Target, a short-chain dehydrogenase from Oppiella nova (possibly one domain of it): MYSMSKTALDMFTKCVALELGPKGIRANVVNPGPVKTEFIEIYRNVTKAKSDELYEEGAKRCPIGRVGEPLDVSKAVLYLTSDDASFVTGSNFVVDGGAQYV

Starting binder, a 92-residue minibinder: SSQSLIFIFIFEFDSEKAKEFSKEEYKEFFKRLIKSLDIEEEDEKELEKLIDEVIDHIMNGLKEYHVPFRAKQKSGEIKNIEIYVFVKNKKQ

In silico complex, binder last:
């Protein structure tokens, strides 16, 4: 379930893209889904084997069949900041392995 | 709950056109962005102060910023908010 702030954020990003595009500025948002993080082992005081079990359960929520890795997200950031994305602005770029549709 | 909601804003500025904005125009722009995050008022004020520093750096020609910030939304959820600002040279 998405909060009201997510809808307002998407709308704001598009408005900023419209206002700033003529001034040579691109504005985009990367919206990650479930991603592996070192924090679960640290904050939950669990072993790596336990964290792997938690991620396997999370993978069931992703049609792709796995949770994301930090690199999955950073690749999207790198693309959006590159010249290859020079025509991309106002985008809500979802990186979630399909999780939001399940 | 503190790990599940990440917003990554990416702003890429043409370095030549970035200097056409006044400091007030940058502040108003980021103020609207901060309002859209729906976070607690105290966190909004703190983020505004951090963004003021970012604006000064943009005006002085620094090329890249990354501003990580942890905020509590009014819903009670913790958000990890990352703002990336890139200023790139325009090719002639």

The site centered on a target strand, which the binder's first strand joined through backbone hydrogen bonds to target G24, R26, N28 and V30. On one side lay a target helix carrying L9, F12, V16, E19 and L20, and on the other, target V77, L80, T81 and D83. Every structure and binding outcome here was computed, not measured.

The first candidate combined F to V at position 21, F to I at position 29, E to L at position 82 and Y to L at position 84. Binder F21 had rested on target L20, K23 and I25, and F29 on target V16 and L20; the other two had no steady contact. Scoring suggested better binding, and this became the parent sequence. V21 kept only target K23 and I29 only target L20, while L82 reached target F39 and L84 grazed target V77. Greasier side chains at 82 and 84 may have helped, though no mutation was tested alone.

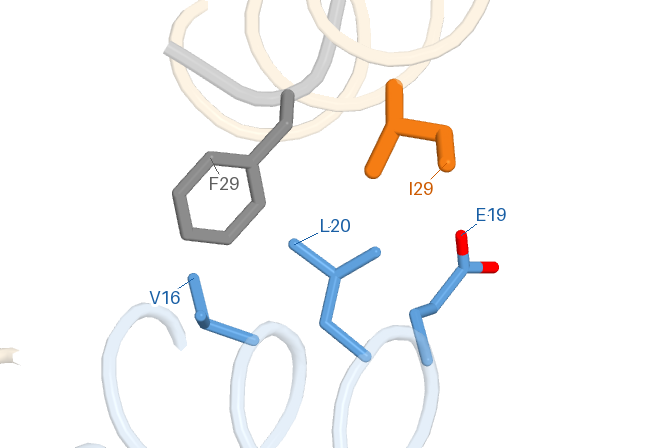
F to I at position 29 near target V16, E19 and L20, with the old side chain gray, the new one orange and target residues blue. These views use one predicted model apiece and draw its polar contacts as dashes; a bond that most other predictions lack is treated as absent in the text.

Next came Q to F at position 73, where the glutamine had only brushed target S5. Modeling suggested that the binder gained affinity, and the mutation was carried forward. F73 lay against target S5 and A8, whose small side chains probably left room for a ring to cover the helix surface.

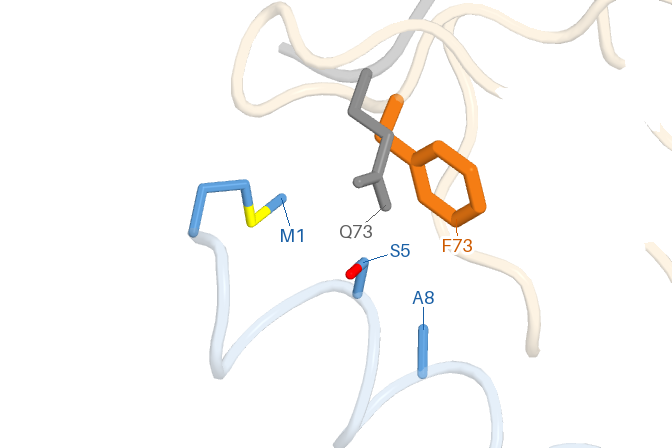
Q to F at position 73, with target M1, S5 and A8.

K to E at position 88 replaced a lysine that hydrogen-bonded to the backbone of target T81. The complex was predicted to be less tight than with the parent sequence. E88 lost that bond and put a negative charge near target D83, both likely costs.

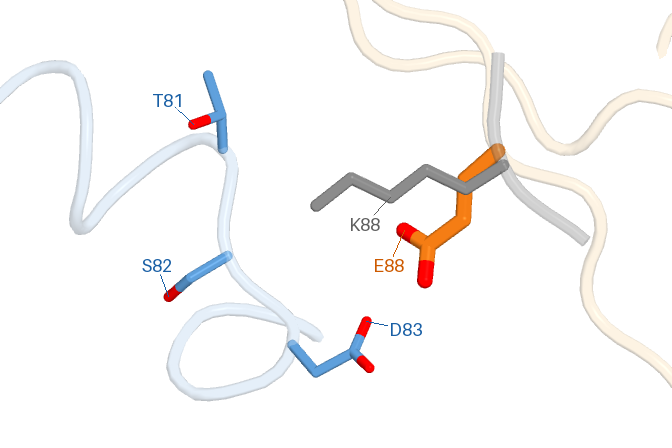
K to E at position 88, with target T81, S82 and D83.

L to V at position 37 shortened a side chain resting on target F12. This binder was predicted to match the parent sequence, which stayed in place. V37 still reached the target's ring, so the extra length seemed dispensable.

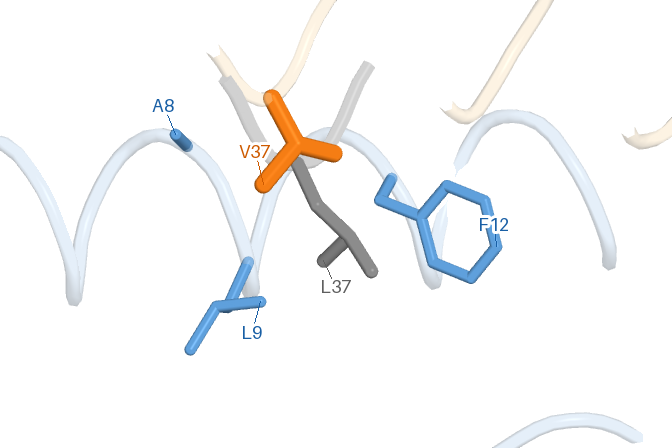
L to V at position 37, with target A8, L9 and F12.

Q to L at position 3 altered a loop residue that skimmed target P34. Scoring suggested essentially unchanged binding, and the mutation was not kept. L3 settled against target P34 and made a backbone hydrogen bond with target V35, but these peripheral contacts apparently added little.

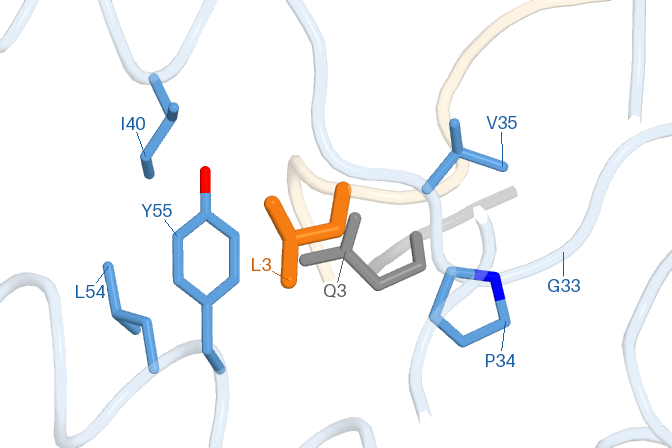
Q to L at position 3, with target P34, V35 and I40.

Another candidate carried L to Q at position 5, K to L at position 17, L to A at position 37 and D to E at position 38. Binder L5 had no steady contact, K17 lay on target K23 and G24, L37 met target F12, and D38 grazed target A8. In the model the binder retained its affinity, so the parent sequence stood. L17 and A37 kept the same partners, E38 leaned on target A8, and Q5 brushed target P32. Position 17 apparently did not need its charge.

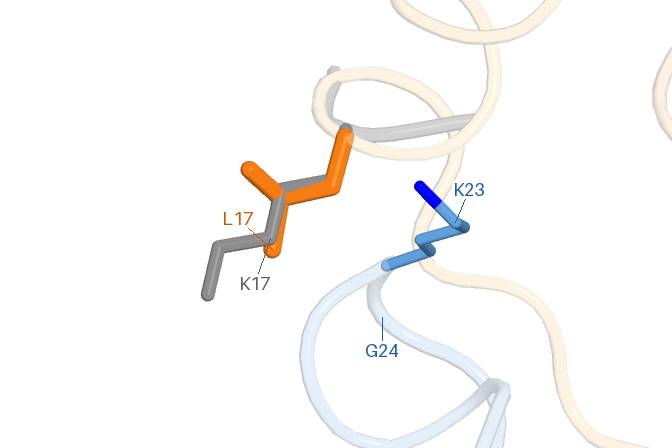
K to L at position 17, with target K23 and G24.

F to Y at position 9 and F to I at position 11 came with D to Y at position 38 and S to I at position 75. Binder F9 had sat against target L9, F12 and V29, and F11 against target L20 and A27. D38 lightly touched target A8, and S75 had no regular partner. Predicted binding was far weaker, and the candidate was dropped. No reliable placement on the target emerged, leaving no contacts to explain the loss.

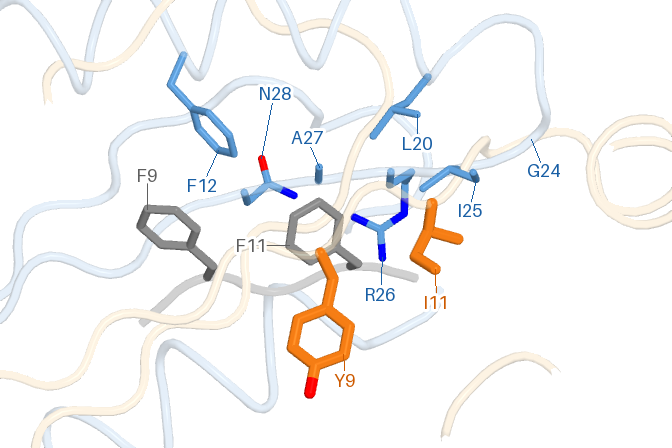
F to Y at position 9 and F to I at position 11, laid onto the earlier design's pose, with target F12, L20 and A27.

F to Y at position 9 was also tried with D to H at position 38, E to V at position 77 and F to N at position 86. Besides the contacts just described for 9 and 38, binder E77 had hydrogen-bonded to target S5 and F86 had covered target T81. This binder was expected to fall far short of the parent sequence. Y9 retained only target F12, H38 had no steady partner, and V77 and N86 barely reached their old ones. Losing a hydrogen bond and aromatic packing together may have been responsible.

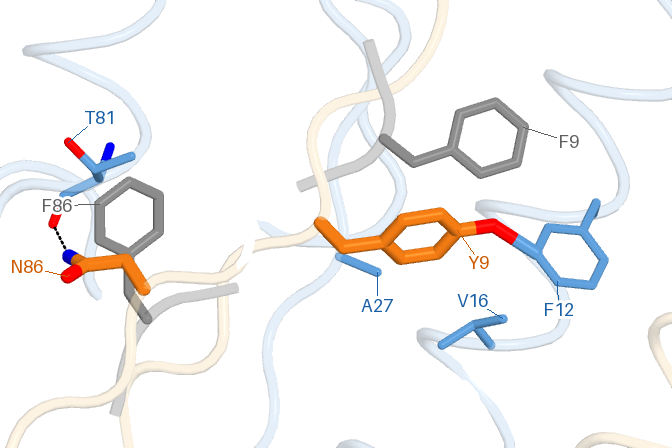
F to Y at position 9 and F to N at position 86, with the old binder laid onto the new pose, near target F12, V16, A27 and T81.

The next candidate had F to W at position 7, R to M at position 32, S to R at position 75 and F to Y at position 86. Binder F7 had contacted target L9 and N31, R32 had formed a salt bridge with target E19, F86 lay on target T81, and S75 had no steady contact. Scoring suggested much poorer binding, and the candidate was discarded. Its placement was too uncertain to give contacts. Crowding by tryptophan or the missing positive charge at 32 were possible causes.

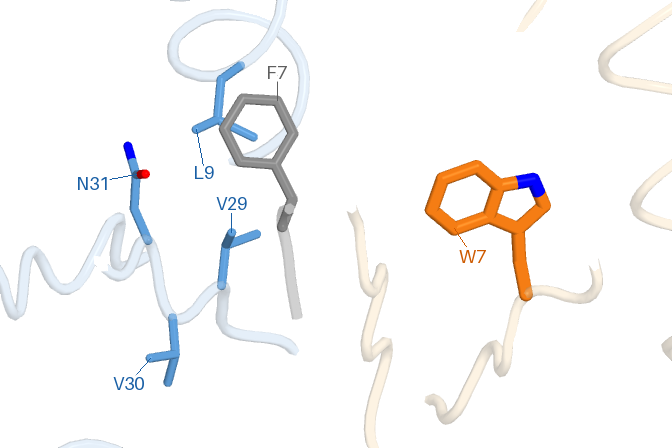
F to W at position 7, laid onto the earlier design's pose, with target L9, V29, V30 and N31.

S to K at position 1, Q to S at position 3 and S to F at position 4 accompanied F to E at position 9. The first three had only grazed target R61, P34, and N31 and P32 respectively, while binder F9 lay among target L9, F12 and V29. Modeling suggested that affinity held level, and the parent sequence remained. K1 and S3 made no lasting contact, but F4 reached target P34 and I40. E9 lay against target F12 and hydrogen-bonded to target T13. These gains may have offset the lost ring.

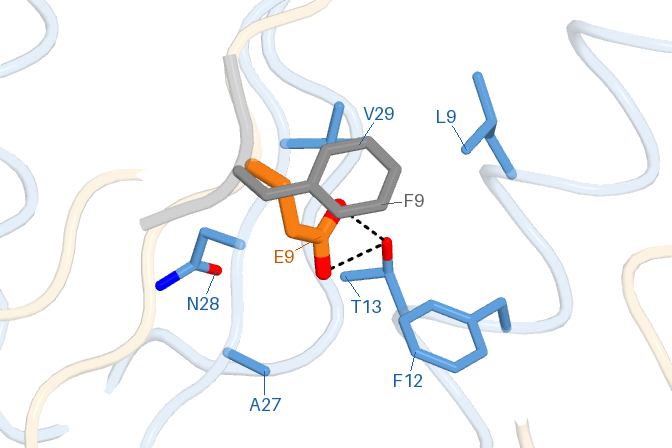
F to E at position 9, with target L9, F12, T13 and V29.

A to E at position 18 changed a helix residue in slight contact with target K23. The modeled complex was less tight, so the mutation was set aside. E18 formed no salt bridge with that lysine and had no steady target contact. The contacts did not explain the loss.

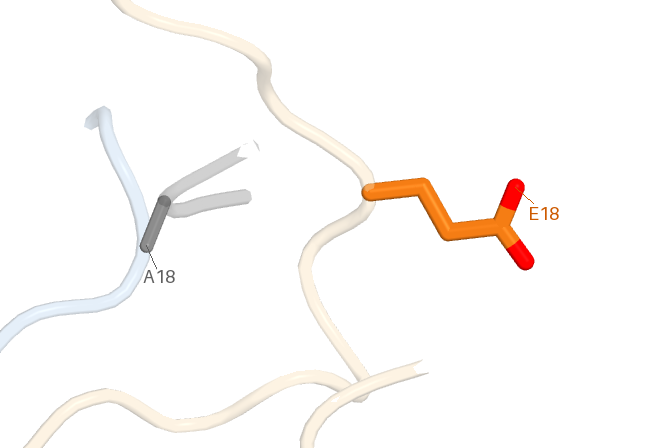
A to E at position 18, with the old binder laid onto the new pose and no target residue close enough to draw.

D to Y at position 14, E to D at position 25 and S to W at position 75 followed. Binder D14 had paired with the backbone of target G24, E25 had a salt bridge to target K23, and S75 had no regular partner. The candidate was predicted to underperform the parent sequence by a wide margin. The binder shifted, with Y14 spreading over target G24, I25 and R26, W75 meeting target A8 and L9, and D25 losing the bridge. The two bulky rings may have displaced it.

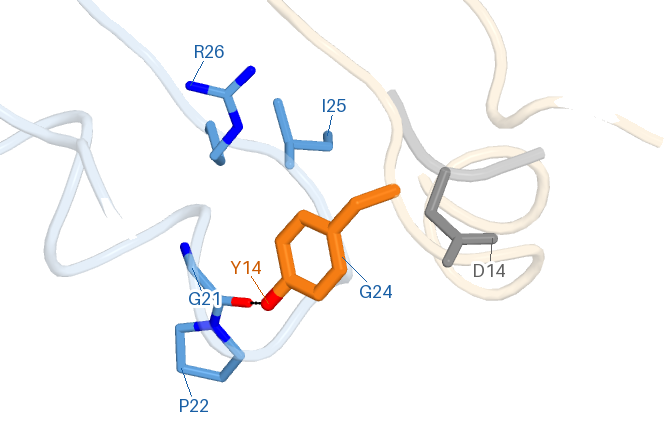
D to Y at position 14, with target G21, G24, I25 and R26.

E to D at position 25 was then tested alone, shortening the side chain that bridged to target K23. Scoring suggested about the same binding, and the parent sequence was retained. D25 lost the bridge, which therefore seemed to matter little. This pointed to position 14 or 75 in the previous candidate's decline.

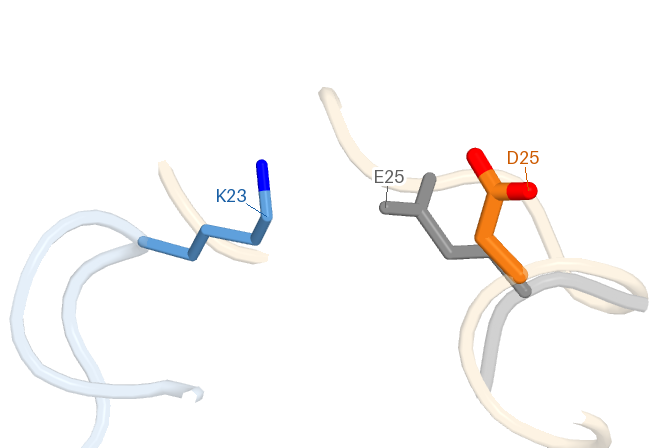
E to D at position 25, with target K23.

F to M at position 11 was combined with E to H at position 25 and N to M at position 80. Binder F11 had rested on target L20 and A27, E25 had paired with target K23, and N80 had touched target Y43. Modeling suggested a large loss of affinity, and none was kept. The binder moved: M11 only skimmed target I25 and R26, H25 hydrogen-bonded to target E19, and M80 met target F39. Looser packing along the paired strand was a plausible cause.

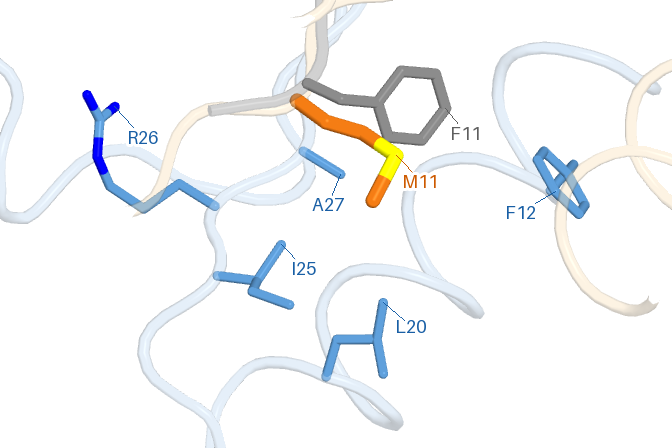
F to M at position 11, with target L20, I25, R26 and A27.

Another candidate brought I to Q at position 6, F to L at position 11 and K to V at position 79. Binder I6 had lain on target P32, F11 on target L20 and A27, and K79 had just reached target S5. The complex was predicted to be tighter, and it became the parent sequence. Q6 only brushed target N31 and P32, L11 kept target A27, and V79 gained target L9. Binder F9 moved from target L9 and V29 toward T13 and A27. A hydrophobic partner for target L9 and a better fit of leucine at 11 may both have contributed.

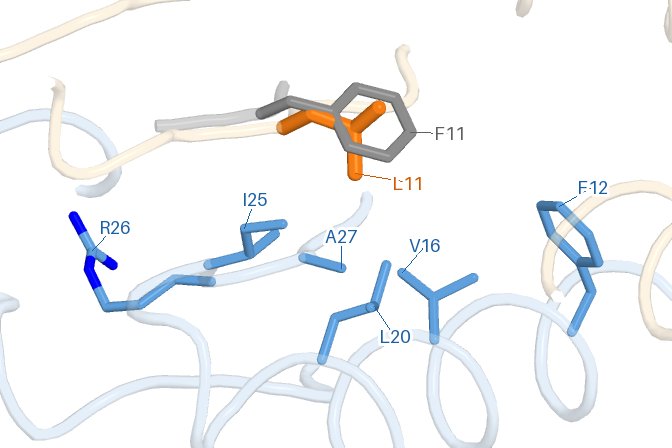
F to L at position 11, with target L20, I25 and A27.

F to I at position 7, F to K at position 30, R to L at position 32 and I to K at position 34 came next. Binder F7 had touched target K6, L9, V29 and N31, and F30 had covered target F12, V16 and L20. R32 had bridged to target E19, and I34 had met target F12. This binder was predicted to do far worse than the parent sequence, and its pose shifted. Neither lysine held a target contact, L32 traded the bridge for target C15, and I7 lost target N31. Charged side chains probably suited this hydrophobic helix face poorly.

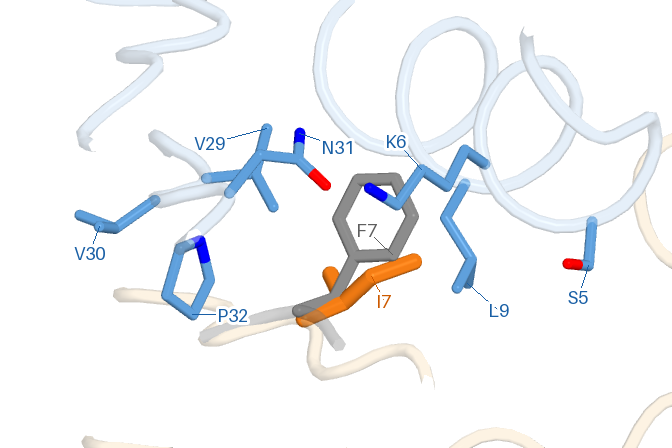
F to I at position 7, with target K6, L9, V29 and N31.

L to Q at position 5, I to K at position 10, A to S at position 18 and I to V at position 34 were also tried together. Binder L5 and A18 had grazed target P32 and K23 respectively, and I34 lay on target F12. I10 had paired with the backbone of target N28 and rested on target V77 and L80. Scoring suggested poorer binding, so the parent sequence stayed. Q5 skimmed target S3, S5 and K6, S18 made a backbone hydrogen bond with target K23, and V34 kept its partner. K10 kept the strand pairing but left target L80 and sat near target R26, whose salt bridge with binder E12 disappeared. Like charges beside a hydrophobic patch were a likely cost.

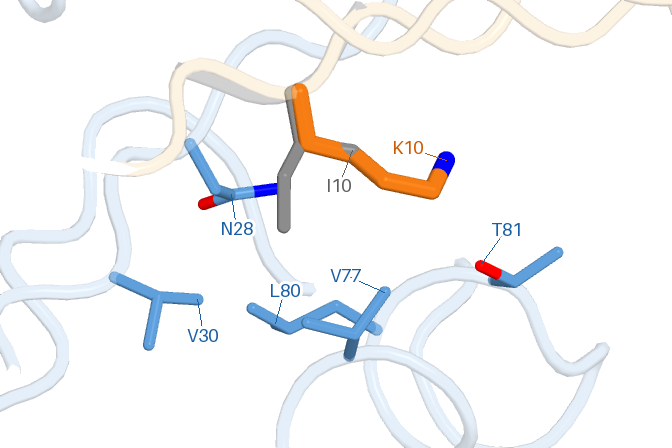
I to K at position 10, with target N28, V77, L80 and T81.

The best design overall carried V21, I29, L82, L84, F73, Q6, L11 and V79. It had a confidently modeled interface and was predicted to bind far better than the starting binder.

Final binder: SSQSLQFIFILEFDSEKAKEVSKEEYKEIFKRLIKSLDIEEEDEKELEKLIDEVIDHIMNGLKEYHVPFRAKFKSGEIVNILILVFVKNKKQ

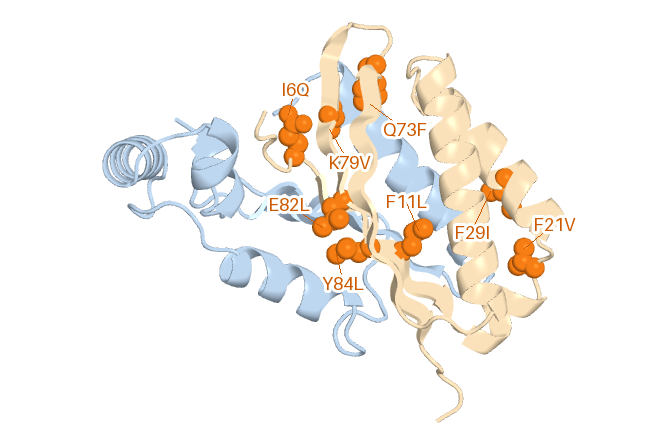
The whole final complex, with the target pale blue, the binder pale orange and side chains that differ from the start as orange spheres.

The predictions favored a binder that paired with the target's strand through positions 8, 10, 12 and 14, with a hydrophobic side chain at 10 for target V77 and L80. The best design had phenylalanine at 7 and 9 and leucine at 11, although glutamate at 9 was tolerated alongside other mutations. Hydrophobic residues at 29, 30, 33, 34 and 37 covered the target helix from A8 to L20, with smaller ones accepted at 37. Phenylalanine at 73, near target S5, was the one gain traced to a single mutation, and V79 and I81 added cover for target L9. Around this core, the favored design kept F86 and K88 at target T81, R32 opposite target E19, E12 opposite target R26 and E77 on target S5.

The clearest things to avoid were glutamate at 88, near target D83, and glutamate at 18. Evidence from combined mutations also counted, less firmly, against lysine at 10, 30 or 34, tyrosine at 9 or 14, isoleucine or methionine at 11, larger residues at 75, and the replacements tried for F7, R32 and F86.